The target is an EthD domain-containing protein from Mycenaceae: MSHRTDRVRIVVLLKRKPTLSKEEFHKHWTETHGPLFSSLDVVKRNLLKYEQAHINDPVLQQIMQMIPGAPTADWDGMAIFEAESYAKVFEVFQSEEYSKVIIPDDEKFVDRANWQMLPFDLNTVVDK

The starting binder is a nanobody, numbered sequentially along its chain: QVQLVESGGGLVQAGGSLRLSCAASRSLKGLPIMGWYRQAPGKQRELVADILVLGVTNYADSVKGRFTIARDNAKNTAYLQMNSLKPEDTAVYYCNARALFTTEDELWGQGTQVTVSS

Folding the sequences together gives this model.
Amino acid sequence: MSHRTDRVRIVVLLKRKPTLSKEEFHKHWTETHGPLFSSLDVVKRNLLKYEQAHINDPVLQQIMQMIPGAPTADWDGMAIFEAESYAKVFEVFQSEEYSKVIIPDDEKFVDRANWQMLPFDLNTVVDK
Amino acid sequence: QVQLVESGGGLVQAGGSLRLSCAASRSLKGLPIMGWYRQAPGKQRELVADILVLGVTNYADSVKGRFTIARDNAKNTAYLQMNSLKPEDTAVYYCNARALFTTEDELWGQGTQVTVSS
């Protein structure tokens, strides 16, 4: 088994704005931001997948109790982008559509000072 | 203070070519996108082309195949090669440098006139 070569993925690690509850962050991301993002022509053209990984806070709290002393996991979610190339993903972020429509919406619910991007290659070891 | 210095505009006959340059006076840390907008008489300013520091390009439909944008990151300079010019390309061309994930951080050049005679 080797890494996939037909597509790439980027994850953006997200924290909510300090002024929002976790519930408000997840609601806005699901009900407002997601549909808005998927409506962009550049997104429809360039992305094979866009997935929202919403941190399950009750389960996270249980895990943190099982592993005392570990650093606090302080992310609220991950946006997962899949495309044929990194260029295709960055074309979305570089677009005027993104700048005019998405950035103002991000500013309502995301703490952009703590935004992190991780490009990665997948190696599927177990596949059922 | 970072300034964008534009050059290369002028008068050219239809079918001709011009090359615009835009040099930043120092490093564009935090502003990874360079490009050109244009504004024709009686029209709103529109994107012509831009290029990310990583080389990803974007073009307006009206210029695809005729214009090519490139950058030299070591010189903090972008270039717009404009071929097969048409009278409708007549406009003031403004160099722009901007951030990727915010709308507040950007710089503009002074503008250079491009006039294409028929």

Every structure and outcome below comes from computational prediction, not from measurement.

## Design 1: D50A+R98I+T102N

In the starting binder, D50 hydrogen-bonds to target Q94, R98 bonds to that residue's backbone, and T102 grazes target I103, E107 and R112. Against the target, the D50A+R98I+T102N form is predicted to perform far worse than the start, which remains the working design.

No reliable bound arrangement emerges. Removing the polar side chains that hold Q94 is a plausible cause, though the edits cannot be separated.

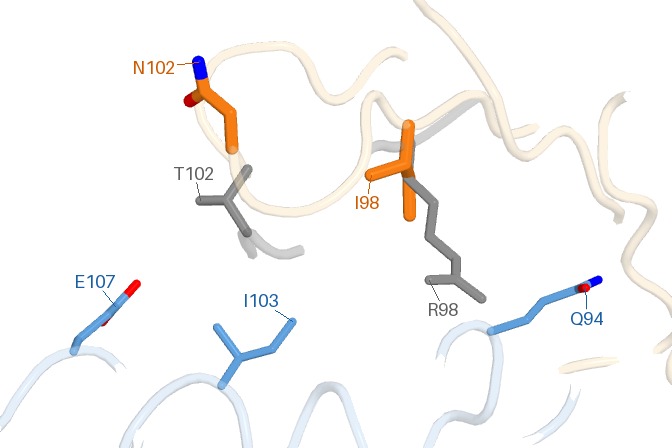
T102N and R98I are overlaid on the earlier pose near target Q94, I103 and E107, with old side chains gray, new ones orange and target residues blue. Throughout, dashed lines are the polar contacts of just the one model drawn; the text follows the consensus of the predictions, so the two can differ.

## Design 2: L100M

L100, in the binder's CDR3 loop, rests against target F90, F93 and Q94. Placing L100M in the working design shifts predicted binding favorably, and the edit is kept.

Methionine lies against F93 and Q94 but leaves F90. Its flexible, unbranched chain may fit this surface more comfortably, although the contacts alone do not explain the gain.

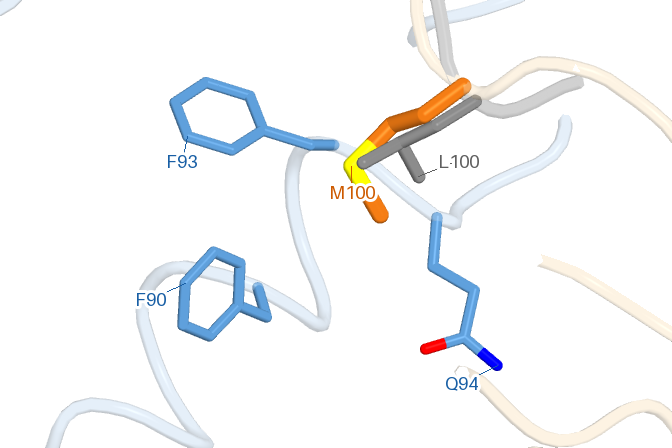
L100M is shown with target F90, F93 and Q94.

## Design 3: L54R

L54, in CDR2, sits against target F90. Once L54R is made, the binder is expected to grip the target far more loosely than the working design does.

The variant has no dependable placement. A long, charged side chain probably makes a poor substitute for leucine on this hydrophobic spot.

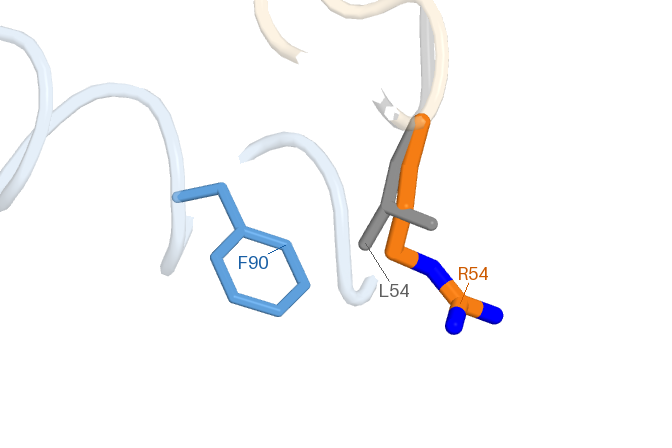
L54R is overlaid on the earlier pose beside target F90.

## Design 4: N58Y+F101L+E104H

Binder N58, in CDR2, skims target Q94, and E104, in CDR3, has no steady partner. F101 nestles among target F93, Y98, W115 and M117, its backbone bonding to R112. The N58Y+F101L+E104H form is predicted to perform far worse than the working design.

The complex is too uncertain to read contacts from. Shrinking F101 within its largely aromatic surroundings is one suspect.

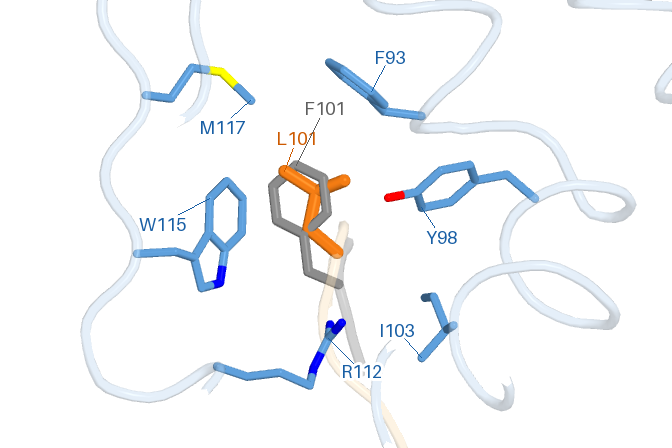
F101L is shown with target F93, Y98, R112, W115 and M117.

## Design 5: V56Q+N58Y

In CDR2, V56 touches target A87 and E91 and bonds through its backbone to Q94, which binder N58 only brushes. Adding V56Q+N58Y to the working design shifts modelled binding sharply for the worse.

With no trustworthy pose, the contacts offer no explanation. The result applies to this pair in this sequence, and says little about either edit alone.

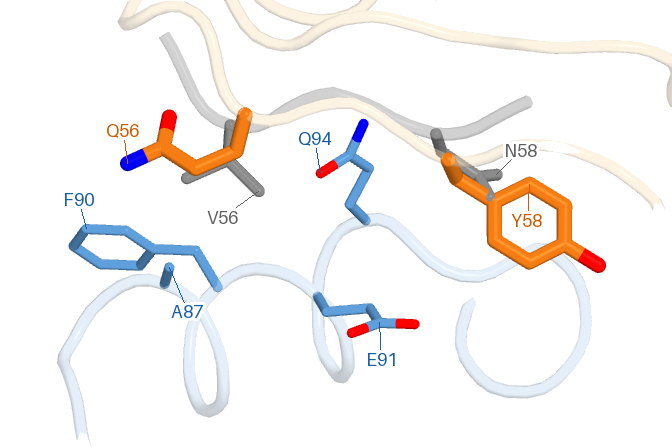
V56Q and N58Y appear beside target A87, F90, E91 and Q94.

## Design 6: L52M

L52, in CDR2, leans on target F90. With L52M, the binder is expected to grip about as tightly as the working design, so leucine stays.

Methionine keeps F90 and reaches target Q94, while binder M100 loses its Q94 contact. The two changes may simply cancel.

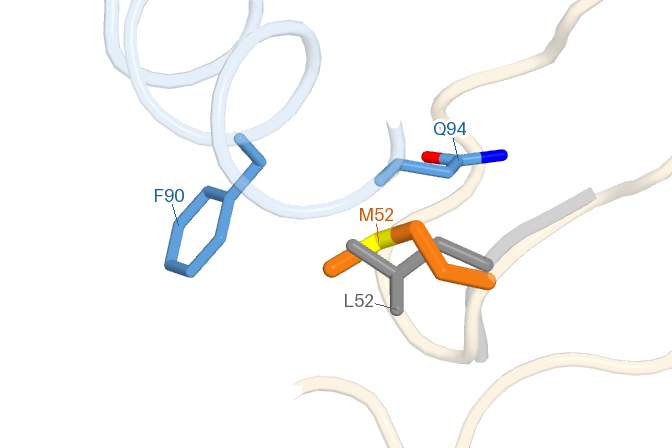
L52M is shown with target F90 and Q94.

## Design 7: D50N+E104H

Binder D50, in CDR2, hydrogen-bonds to target Q94, while E104 makes no lasting contact. The D50N+E104H form is predicted to perform better than the working design, and both edits join L100M.

N50 bonds to the backbone of Q94 as well as its side chain, and H104 bonds to target E107. Binder Y37 gains packing and a hydrogen bond with target E96, and V56 reaches target F90, though M100 leaves Q94. Unlike a carboxylate, an amide can donate hydrogen bonds, and shedding negative charge probably suits this glutamate-bearing surface. Either edit could be responsible.

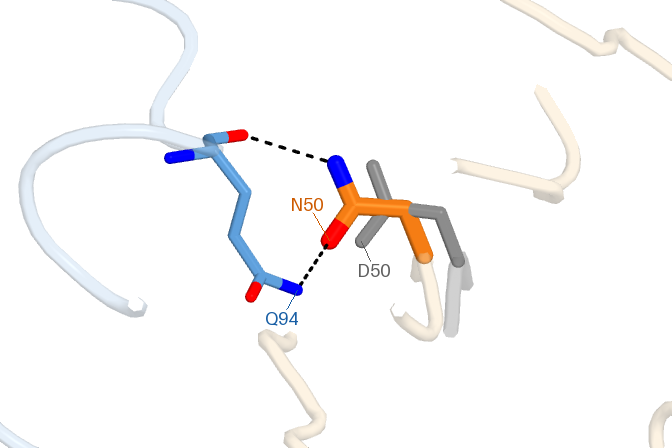
D50N is shown beside target Q94.

## Design 8: N50D+L54D

Binder N50 holds the side chain and backbone of target Q94, and L54 covers target F90. Placed in the working design, N50D+L54D shifts predicted binding very unfavorably.

No credible complex results. Both edits plausibly cost something, since one removes a hydrogen-bond donor and the other puts a carboxylate against a nonpolar ring.

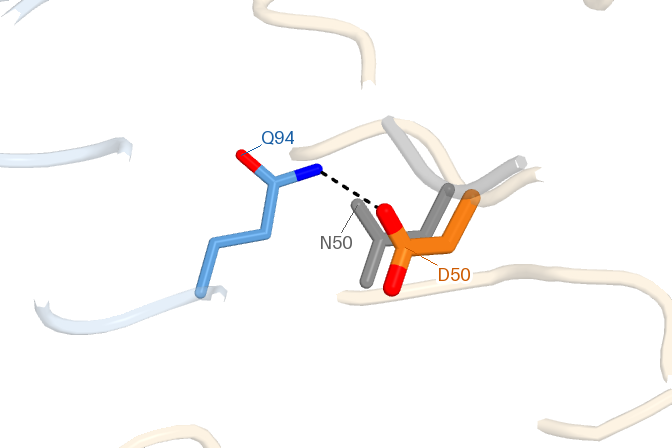
N50D is shown beside target Q94.

## Design 9: N50Y+N58Y+T103Y

Binder N50 bonds to target Q94, N58 lightly touches target E91, Q94 and S95, and T103, in CDR3, rests on target I103. Once N50Y+N58Y+T103Y is made, the computed grip is far looser than the working design's.

The binder's placement becomes uncertain. Tyrosine may be too bulky to reproduce the bonds of N50, but the other edits could also contribute.

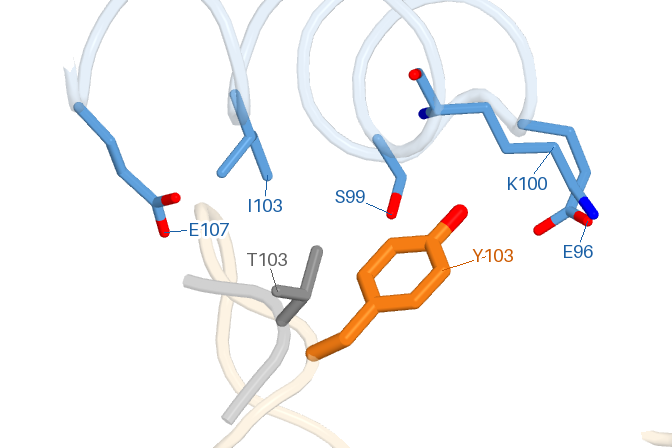
T103Y is overlaid on the earlier pose near target S99, K100, I103 and E107.

## Design 10: N50D+N58R

These edits replace binder N50, a hydrogen-bond partner of target Q94, and N58, at the fringe of target E91, Q94 and S95. The N50D+N58R form is predicted to perform far worse than the working design.

D50 keeps a bond to the Q94 side chain, and R58 takes over the bond to its backbone. Binder M100 gains target F90, but framework residues Y37 and L47 both lose target E96. The restored negative charge may disfavor that nearby acid.

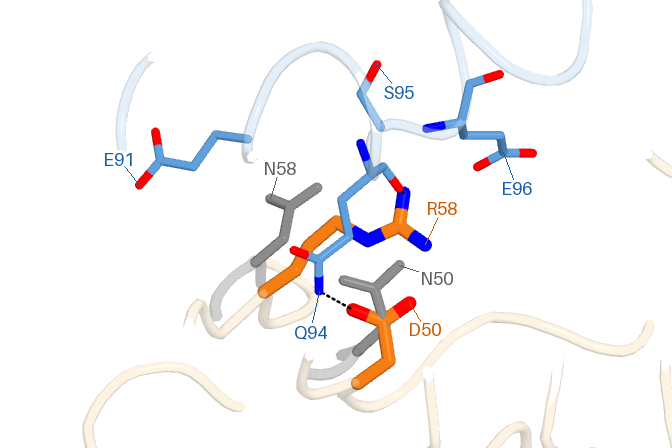
N58R and N50D appear with target E91, Q94, S95 and E96.

## Design 11: F101L

Binder F101 lies among target F93, Y98, W115 and M117, with a backbone bond to R112. On its own, F101L causes a large unfavorable shift in modelled binding relative to the working design.

Leucine still meets the aromatic residues but loses M117 and the R112 bond. Packing gained elsewhere, by binder N50, V56 and M100, does not compensate. The site appears to need phenylalanine's size and flat ring, and this edit could be enough to explain design 4.

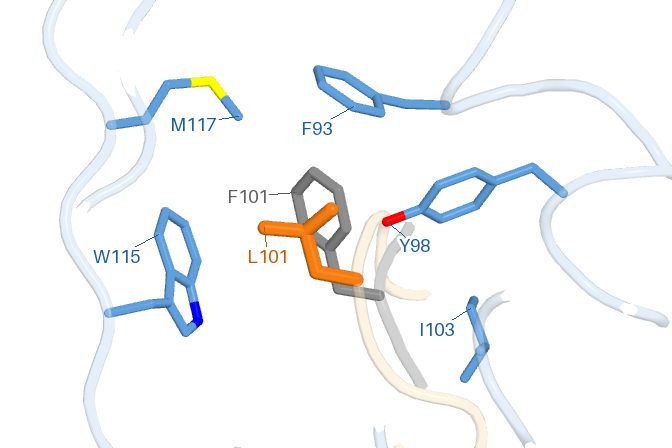
F101L is shown with target F93, Y98, I103, W115 and M117.

## Design 12: N50W

The small amide of binder N50 engages both the backbone and side chain of target Q94. With N50W, the binder is expected to hold the target far more loosely than the working design does.

No convincing pose is found. Tryptophan probably crowds Q94 and cannot match the amide's bonding geometry.

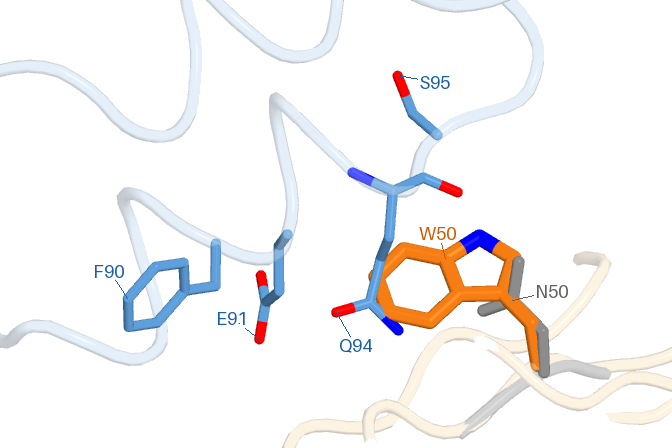
N50W is overlaid on the earlier pose near target F90, E91, Q94 and S95.

## Design 13: N58R

Binder N58 makes only glancing contact with target E91, Q94 and S95. The N58R form is predicted to perform worse than the working design.

Arginine packs against these residues but comes close to the target's R45, so repulsion may outweigh the added contact. The loss is smaller than in design 10, which suggests that N50D did harm of its own there.

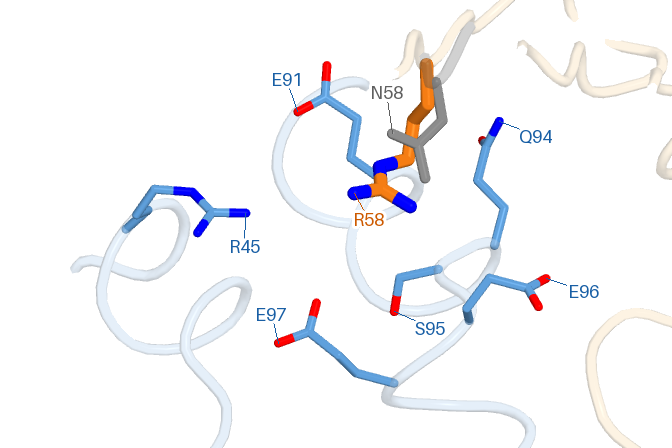
N58R is shown with target R45, E91, Q94 and S95.

## Design 14: L52V+N58R

Binder L52 contacts target F90, while N58 sits loosely by target E91, Q94 and S95. Introducing L52V+N58R into the working design weakens predicted binding greatly.

R58 again approaches target R45. V52 touches target Q94 instead of F90, and binder V56 stops packing against Q94. Since N58R alone costs less, valine is probably too short to do leucine's job.

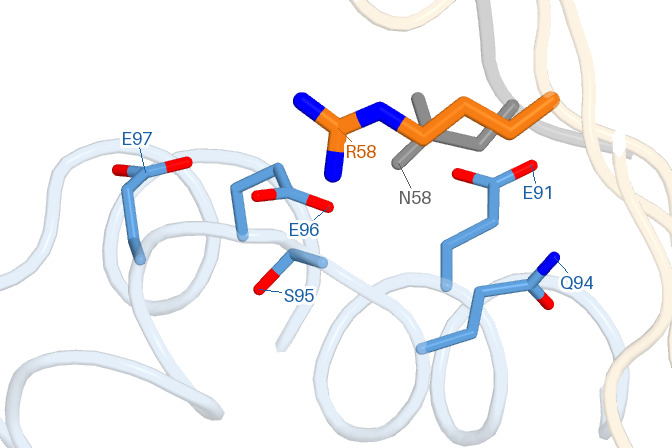
N58R appears with target E91, Q94, S95, E96 and E97.

## Design 15: L52H

Binder L52 gives target F90 a nonpolar partner. Once L52H is made, the modelled grip is looser than the working design's.

Histidine loses F90 and only grazes target Q94, and binder F101 loses its backbone bond to target R112. A polar ring seems less suited to F90 than leucine or methionine.

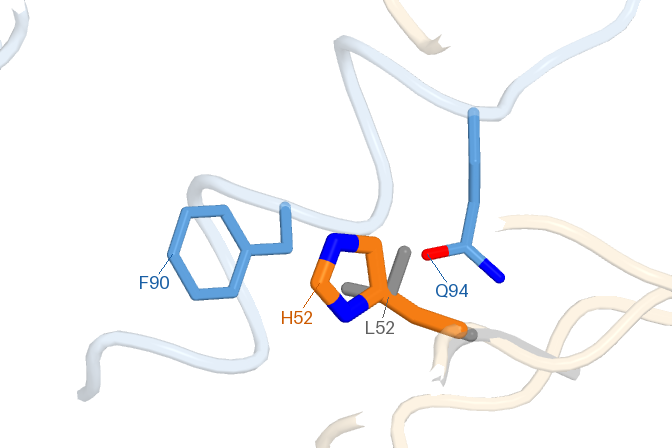
L52H is shown with target F90 and Q94.

## Design 16: I33V+L52Y+N58T

Binder I33, in CDR1, rests against target Q94, L52 meets target F90, and N58 skirts target E91, Q94 and S95. The I33V+L52Y+N58T form is predicted to perform far worse than the working design.

The new contacts cannot be assigned reliably. Tyrosine may overfill position 52, but its effect is not isolated.

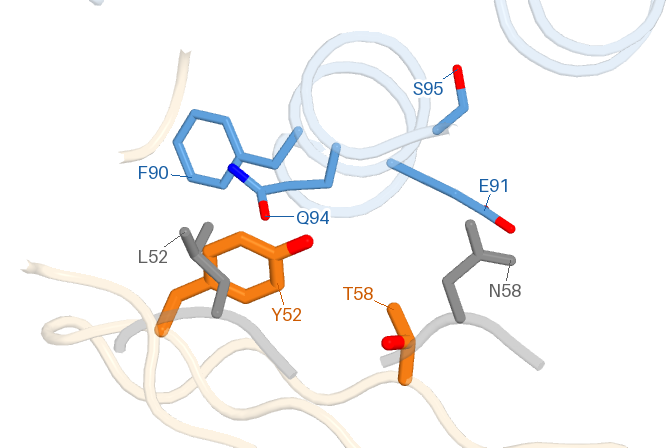
L52Y and N58T appear with target F90, E91, Q94 and S95.

## Design 17: L54I+V56Q+N58Y

Binder L54 touches target F90. V56 lies against target A87, F90 and Q94, with a backbone bond to Q94, and N58 hardly reaches E91, Q94 and S95. Placing L54I+V56Q+N58Y in the working design shifts predicted binding very favorably, and all three edits are kept.

I54 stays on F90. Q56 retains A87, F90 and the backbone bond, and adds side-chain hydrogen bonds to Q94 and the backbone of A87. Y58 spreads over E91, Q94 and S95 without arginine's charge. Elsewhere, binder L47 bonds through its backbone to target E96, L52 reaches Q94 and R98 bonds to the backbone of target F93, while binder I33 and Y37 lose their contacts.

The added bonds and packing probably drive the gain. Yet V56Q+N58Y fares badly in design 5, so its value seems to depend on L54I, on D50N+E104H, or on both.

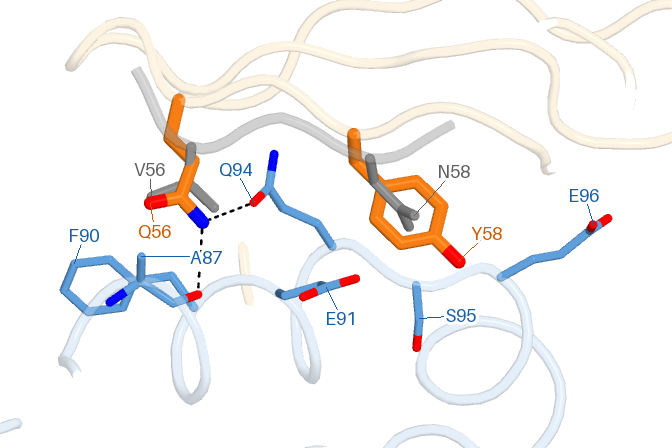
V56Q and N58Y are shown with target A87, F90, E91, Q94, S95 and E96.

## Design 18: L52H+F101S+T102E

Binder L52 now touches target F90 and Q94, F101 sits among target F93, Y98, W115 and M117, and T102 brushes target I103, E107 and R112. With L52H+F101S+T102E, the binder is expected to grip far more loosely than the working design.

It settles into no clear pose. Serine likely leaves the aromatic site empty, L52H is already unfavorable alone in design 15, and E102 may repel target E107.

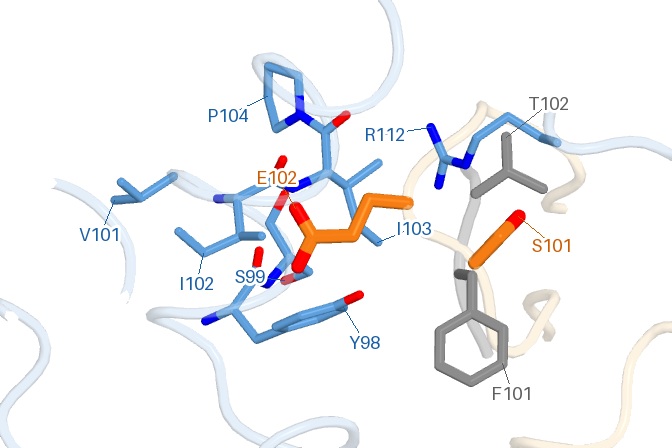
F101S and T102E are overlaid on the earlier pose near target Y98, I103 and R112.

## What the predictions favor

The best design overall is design 17, which carries D50N+L54I+V56Q+N58Y+L100M+E104H and is predicted to bind far better than the start, with a confidently modelled interface.

Its sequence is: QVQLVESGGGLVQAGGSLRLSCAASRSLKGLPIMGWYRQAPGKQRELVANILVIGQTYYADSVKGRFTIARDNAKNTAYLQMNSLKPEDTAVYYCNARAMFTTHDELWGQGTQVTVSS

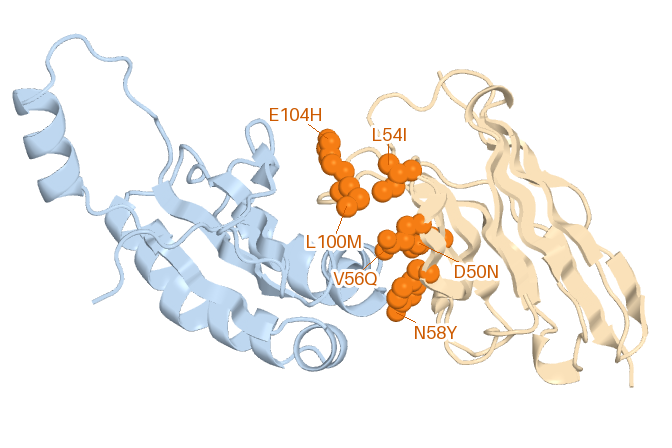
The whole final complex shows the target in pale blue and the binder in pale orange, with side chains that differ from the start as orange spheres.

The predictions favor a binder that surrounds target Q94 with neutral hydrogen-bonding groups and covers the nearby aromatic residues with hydrophobic ones. In CDR2, that means asparagine at 50, glutamine at 56 and tyrosine at 58, the last two supported only alongside the other retained edits. Target F90 is best met by nonpolar chains, with leucine or methionine at binder position 52 and leucine or isoleucine at 54.

In CDR3, the predictions favor phenylalanine at 101 against target F93, Y98, W115 and M117, and methionine at 100 against F93. Binder R98, T103 and framework L47 complete the interface at the target's F93 backbone, I103 and E96 respectively, though none is tested alone. Binder H104 is retained but has no clear contact in the final complex.

The choices to avoid, by these predictions, are charge at binder position 54, a bulky ring or a return to aspartate at 50, a short or polar side chain at 52, arginine at 58 near target R45, and a smaller side chain at 101.